# Nanobody mutations against an Actinomycetospora alpha/beta fold hydrolase

The nanobody covered a surface formed mainly by the C-terminal helix of an alpha/beta fold hydrolase from Actinomycetospora and the strand beside it. This surface offered hydrophobic side chains, charged groups and an exposed backbone edge. All structures and binding effects described here came from computational prediction, not laboratory measurement.

Target sequence: MLAHSRSGNGEPLILVHGITHRRQGWDTVTPYLEPEHEVIAVDLPGHGESQDVAADFDGSISYLVDAVEELARDLGLERWHVAGNSLGGLIALELAARGGVSSATALSPGGFWSPVGRLWARTVLGGASALLKRMSPEQLDRALASSAGRAALTGLIVAHPGRQDPAVLAADLQGLARPRDGFATMLAALDRWTVPRRSDVPTMVAWGNRDYLLPRAQIRRLRTVLPDAHVVVLPGCGHIPMADDPALVAEVILGNARLARR

Starting nanobody: QVQLQESGGGLVQAGGSLRLSCAASGSTDLITWMGWYRQAPGKEREFVAGIRPVGIINYADSVKGRFTISRDNDTVYLQMNSLKPEDTAVYYCAARRLLFEDEWERYRYWGQGTQVTVSS

Residues are numbered sequentially along each chain, without an antibody numbering scheme. In the starting model, CDR1 lay against the target's Met204, Gly255 and Leu259, CDR2 against its Tyr32 and Glu251, and CDR3 along the strand from His230 to Val233. Each variant was built on and compared with the baseline, the best design up to that point. All mutations were in the binder.

## Ile56→His + Leu98→Val + Phe100→Leu

This variant behaved as a severely compromised binder in the prediction. Ile56 had grazed the target's Tyr32 and Ala247, while Leu98 and Phe100 had rested on its Val232, with Phe100 also reaching His230. No reliable complex emerged. Shrinking both CDR3 side chains may have weakened their hold on the strand, but no mutation was isolated.

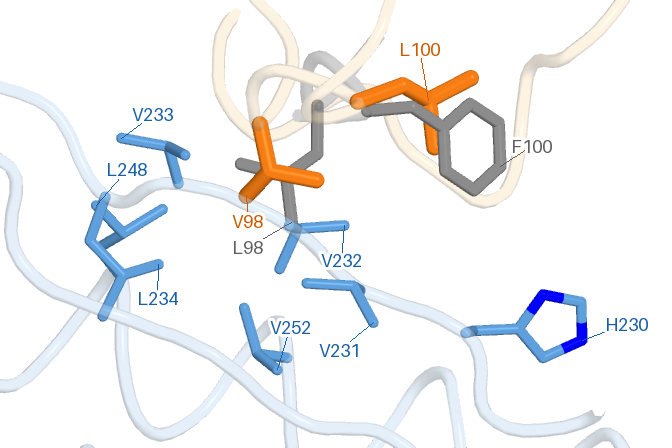
Leu98→Val and Phe100→Leu near target His230 and Val232, with old side chains in gray, new ones in orange and target residues in blue. Only one of the repeated predictions is pictured each time, with dashes for its possible hydrogen bonds; the description keeps to bonds found in a majority of the models.

## Arg52→Lys + Val54→Leu + Phe100→Leu

These mutations yielded a far looser predicted binder, with no dependable pose. Arg52 had formed a salt bridge with target Glu251, and Val54 had sat against that glutamate and target Tyr32. Keeping the charge and hydrophobic character was not enough, although the cause could have lain at any of the three positions.

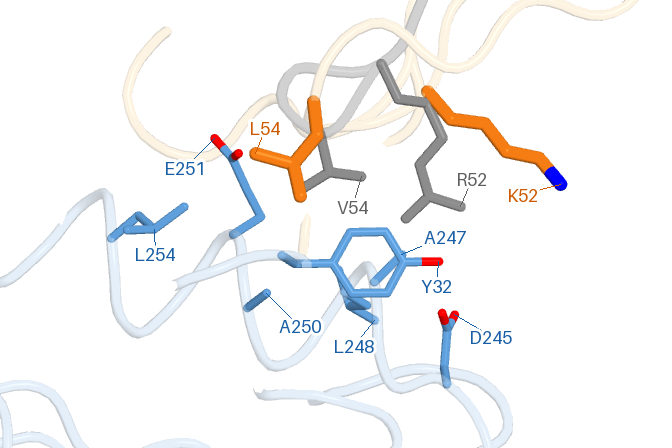
Val54→Leu and Arg52→Lys beside target Tyr32, Ala247 and Glu251.

## Arg52→Ser

According to the prediction, the Arg52→Ser variant bound far worse than the baseline and could not be placed with confidence. Serine is short and neutral, so it could not replace the salt bridge to target Glu251. This suggested that the charge pair helped anchor CDR2.

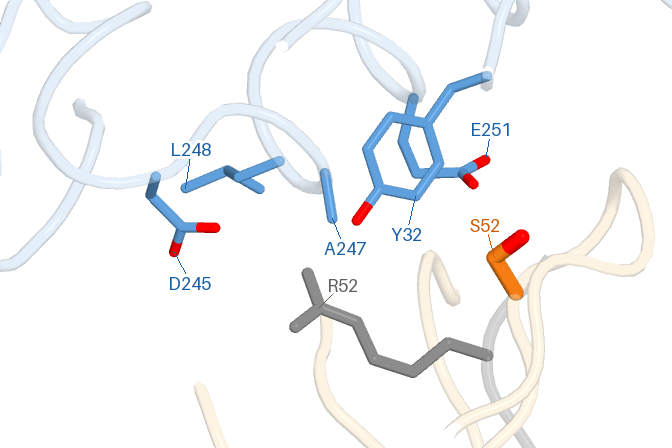
Arg52→Ser near target Asp245, Leu248 and Glu251.

## Arg52→Glu + Pro53→Asn + Val54→Asp

This variant was modelled as a greatly weakened binder without a settled position. All three original residues had contacted target Glu251. Exchanging a positive partner for two carboxylates probably brought repulsion, though the individual effects could not be separated.

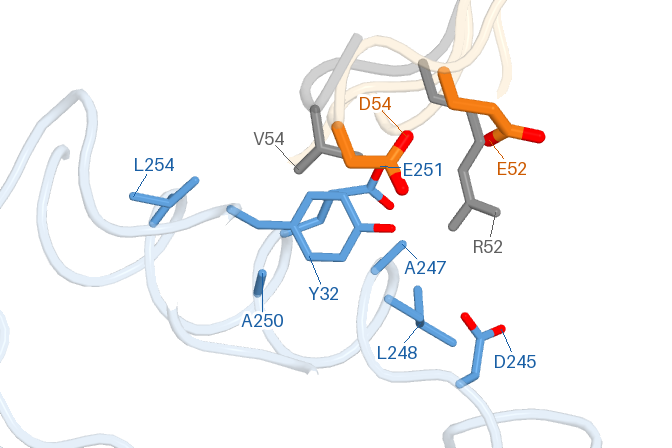
Val54→Asp and Arg52→Glu laid onto the baseline pose, near target Tyr32, Asp245 and Glu251.

## Val54→Lys

Val54→Lys gave a far looser binder in the computation, and the pose became uncertain. Although lysine might have paired with target Glu251, it replaced a compact hydrophobic group lying against target Tyr32. The site apparently suited close nonpolar packing better than a long, charged chain.

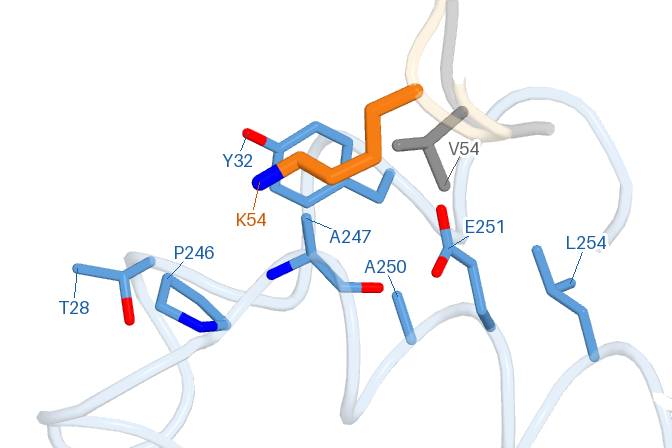
Val54→Lys laid onto the baseline pose, among target Tyr32, Ala250, Glu251 and Leu254.

## Leu98→Met

The Leu98→Met variant was predicted to bind about as well as the baseline. Methionine kept leucine's contact with target Val232 and also reached Val252. This hydrophobic patch evidently accepted a more flexible side chain, but the added contact brought no clear benefit, and leucine was retained.

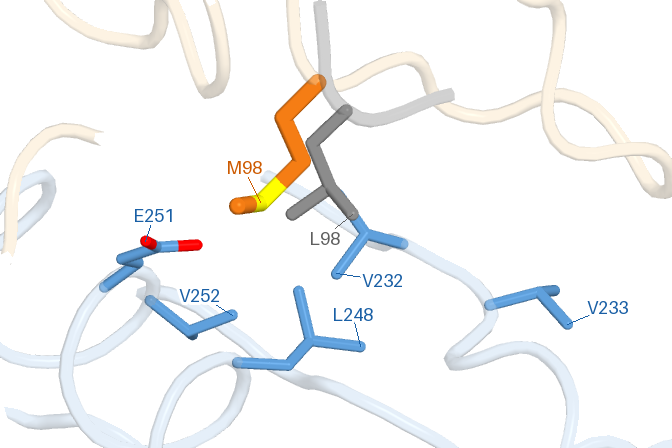
Leu98→Met beside target Val232 and Val252.

## Val54→Trp

Variant Val54→Trp behaved as a heavily impaired binder in the model, with no credible complex. The indole ring was probably too large for the space that valine had occupied between the target's Tyr32 and Glu251.

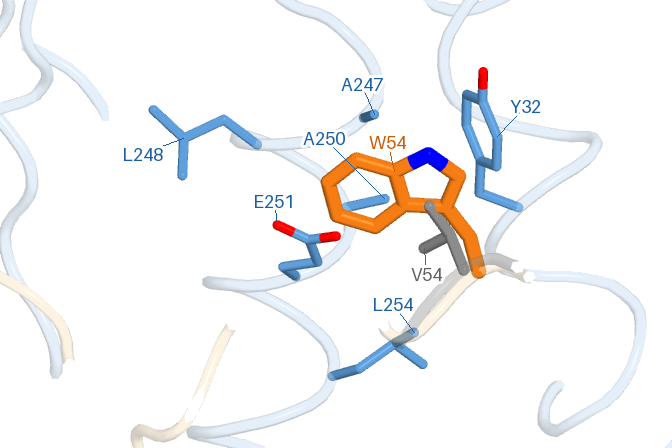
Val54→Trp laid onto the baseline pose, near target Tyr32, Glu251 and Leu254.

## Val54→Tyr

Applied to the baseline, Val54→Tyr yielded much weaker predicted binding and no trustworthy pose. Tyrosine could in principle stack on target Tyr32 or hydrogen-bond to Glu251. Together with lysine and tryptophan, however, it pointed to limited room at this position.

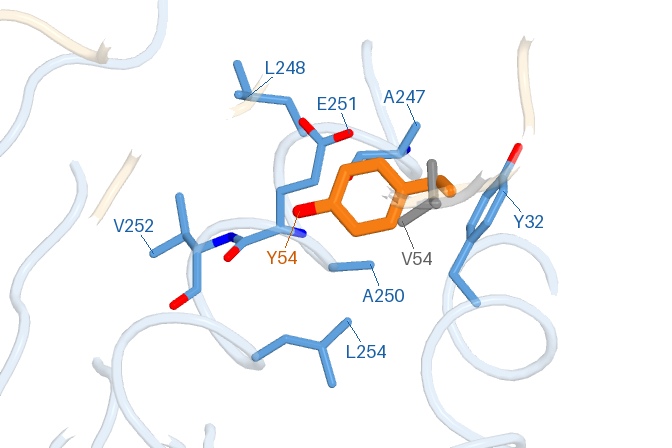
Val54→Tyr laid onto the baseline pose, near target Tyr32, Ala250 and Glu251.

## Arg52→Asn

According to the prediction, this variant bound far worse than the baseline, and its placement was unresolved. Asparagine can donate hydrogen bonds but lacks arginine's reach and charge. As with serine, polarity alone seemed unable to replace the salt bridge with target Glu251.

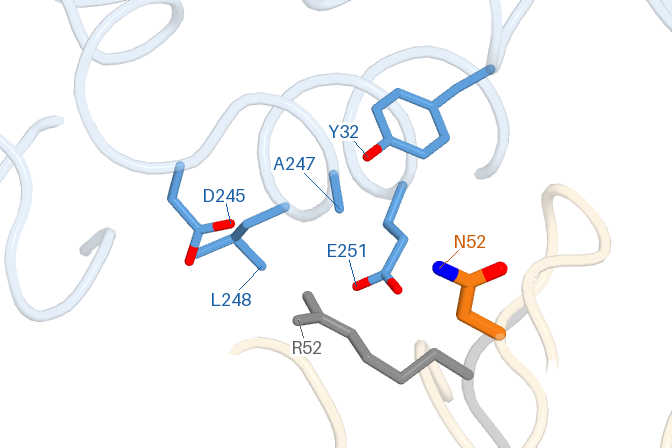
Arg52→Asn near target Ala247, Leu248 and Glu251.

## Arg52→Leu + Pro53→Leu + Phe100→Pro

This variant emerged from the modelling as a far poorer binder with no reliable pose. It removed the charged partner of target Glu251, the proline beside it and the aromatic ring on target His230 and Val232. Losing Arg52 could have been sufficient, so little could be concluded about the other mutations.

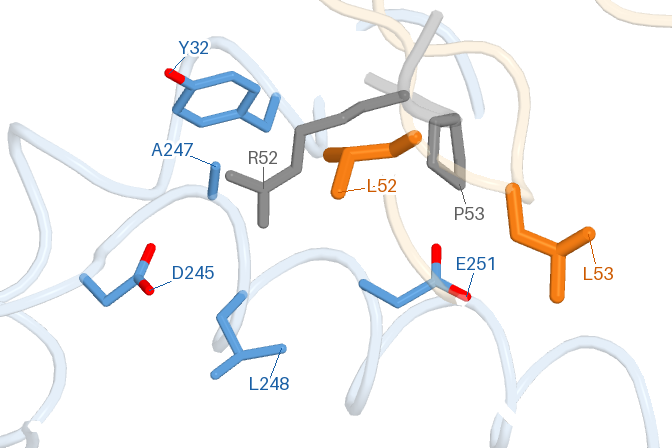
Arg52→Leu and Pro53→Leu near target Leu248 and Glu251.

## Pro53→Ser

Pro53→Ser yielded a far tighter predicted binder and became the baseline. Proline had pressed against target Glu251, whereas serine only brushed it, and the new contacts arose elsewhere. The binder's Thr32 now met Glu251, Ile56 settled onto target Tyr32, and Leu30 gained target Leu259 while losing Met204. Removing the rigid ring may have let CDR2 relax and the neighbouring loop seat better on the helix.

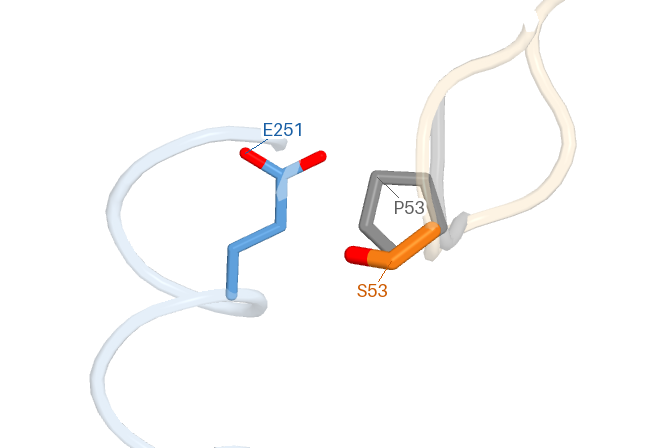
Pro53→Ser beside target Glu251.

## Asp29→Asn + Arg52→Tyr + Ile56→Leu

The prediction had this variant binding far worse than the new baseline, without a well-defined complex. It removed the charges behind the salt bridges from Asp29 to target Arg262 and from Arg52 to target Glu251, and reshaped the side chain on target Tyr32. The result matched the earlier Arg52 variants, leaving the importance of Asp29 and Ile56 open.

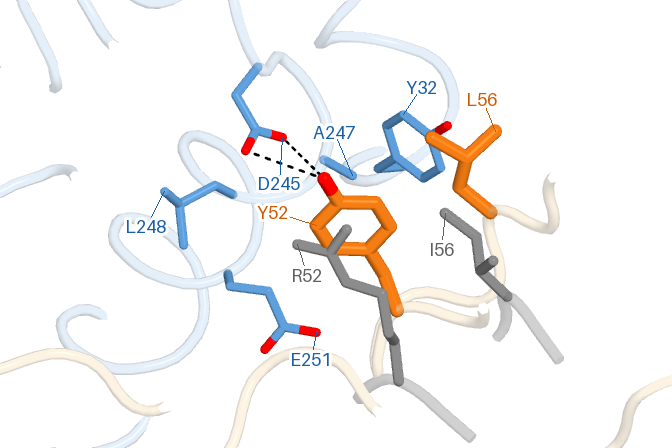
Arg52→Tyr and Ile56→Leu near target Tyr32, Ala247 and Glu251.

## Thr32→Ile + Leu98→Pro + Trp104→Thr

This variant behaved as an improved binder in the prediction, and all three mutations were carried forward. Ile32 kept threonine's contact with target Glu251, perhaps suiting the glutamate's aliphatic stem better. Pro98 stayed on target Val232 and Val252 but gave up Met204, which Leu30 regained. Position 104 had no persistent target contact before or after.

Arg52 also packed against Glu251, while Phe100 lost target His230 and Glu101 lost target Val233. Proline may have stiffened CDR3 favorably, but the gain could not be assigned to one mutation.

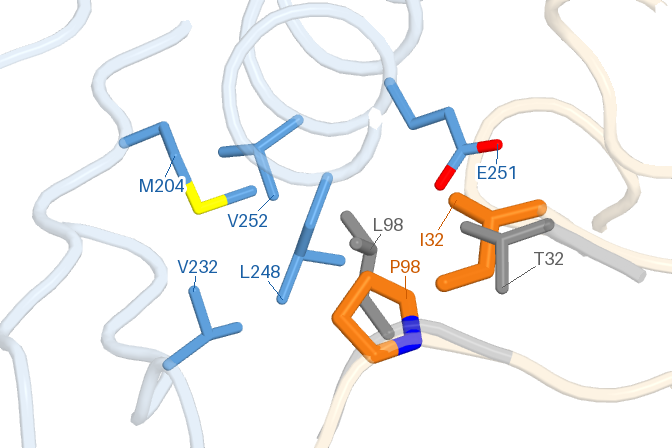
Leu98→Pro and Thr32→Ile near target Met204, Val232, Glu251 and Val252.

## Trp33→Ala + Arg97→Leu + Tyr107→Asn

These mutations together yielded a tighter predicted binder and were kept. None of the positions, in CDR1 and CDR3, touched the target consistently with either side chain. Elsewhere, Glu101 recovered target Val233 and Pro98 lost Val252. The contacts did not explain the gain, which may have reflected a change in how the loops were supported.

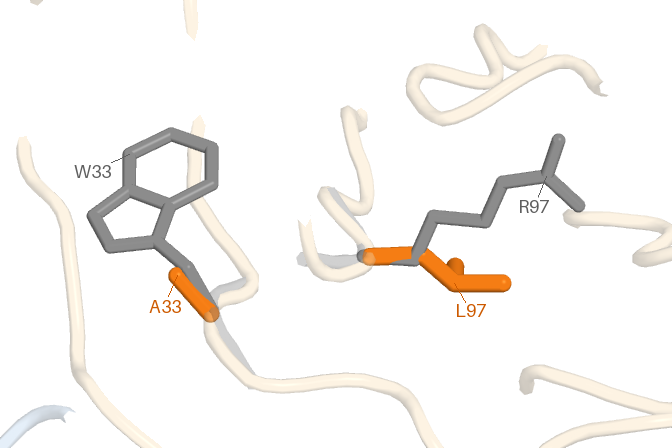
Trp33→Ala and Arg97→Leu, with no target residue close enough to be drawn.

## The resulting design and the target's preferences

The best design combined Thr32→Ile + Trp33→Ala + Pro53→Ser + Arg97→Leu + Leu98→Pro + Trp104→Thr + Tyr107→Asn. It was predicted to bind far better than the starting nanobody, with a confidently modelled interface.

Final nanobody: QVQLQESGGGLVQAGGSLRLSCAASGSTDLIIAMGWYRQAPGKEREFVAGIRSVGIINYADSVKGRFTISRDNDTVYLQMNSLKPEDTAVYYCAARLPLFEDETERNRYWGQGTQVTVSS

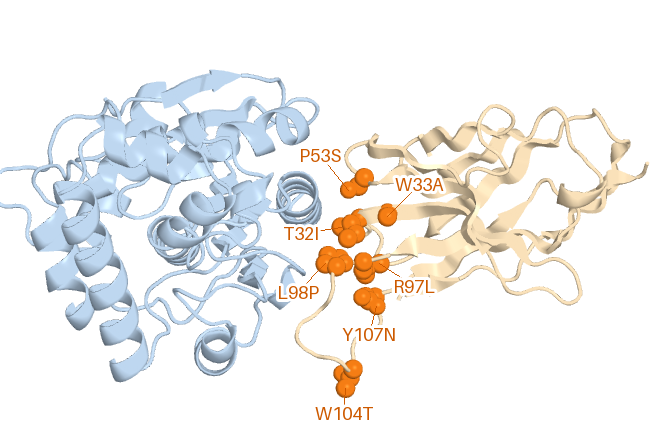
The whole final complex, with the target in pale blue, the binder in pale orange and side chains differing from the start as orange spheres.

On the helix, the predictions favored arginine at binder position 52, paired with target Glu251, and a compact valine at 54 against target Tyr32. Serine was preferred to proline at 53. The binder's Ile32 on Glu251, Ile56 on Tyr32, Leu30 on Met204, Gly255 and Leu259, and Asp29 on Arg258 and Leu259 completed this side, although none was tested alone.

Along the strand, the favored design placed nonpolar Pro98 and Phe100 on target Val232, with leucine and methionine also tolerated at 98. Leu99 and Glu101 formed backbone hydrogen bonds with target Val233 and Val231, respectively, and Glu101 also contacted target Ile219 and formed a salt bridge with Arg223.

The predictions argued most clearly against short neutral residues at 52 and long or aromatic ones at 54. Replacing Phe100 also warranted caution, although it was only ever changed alongside other residues.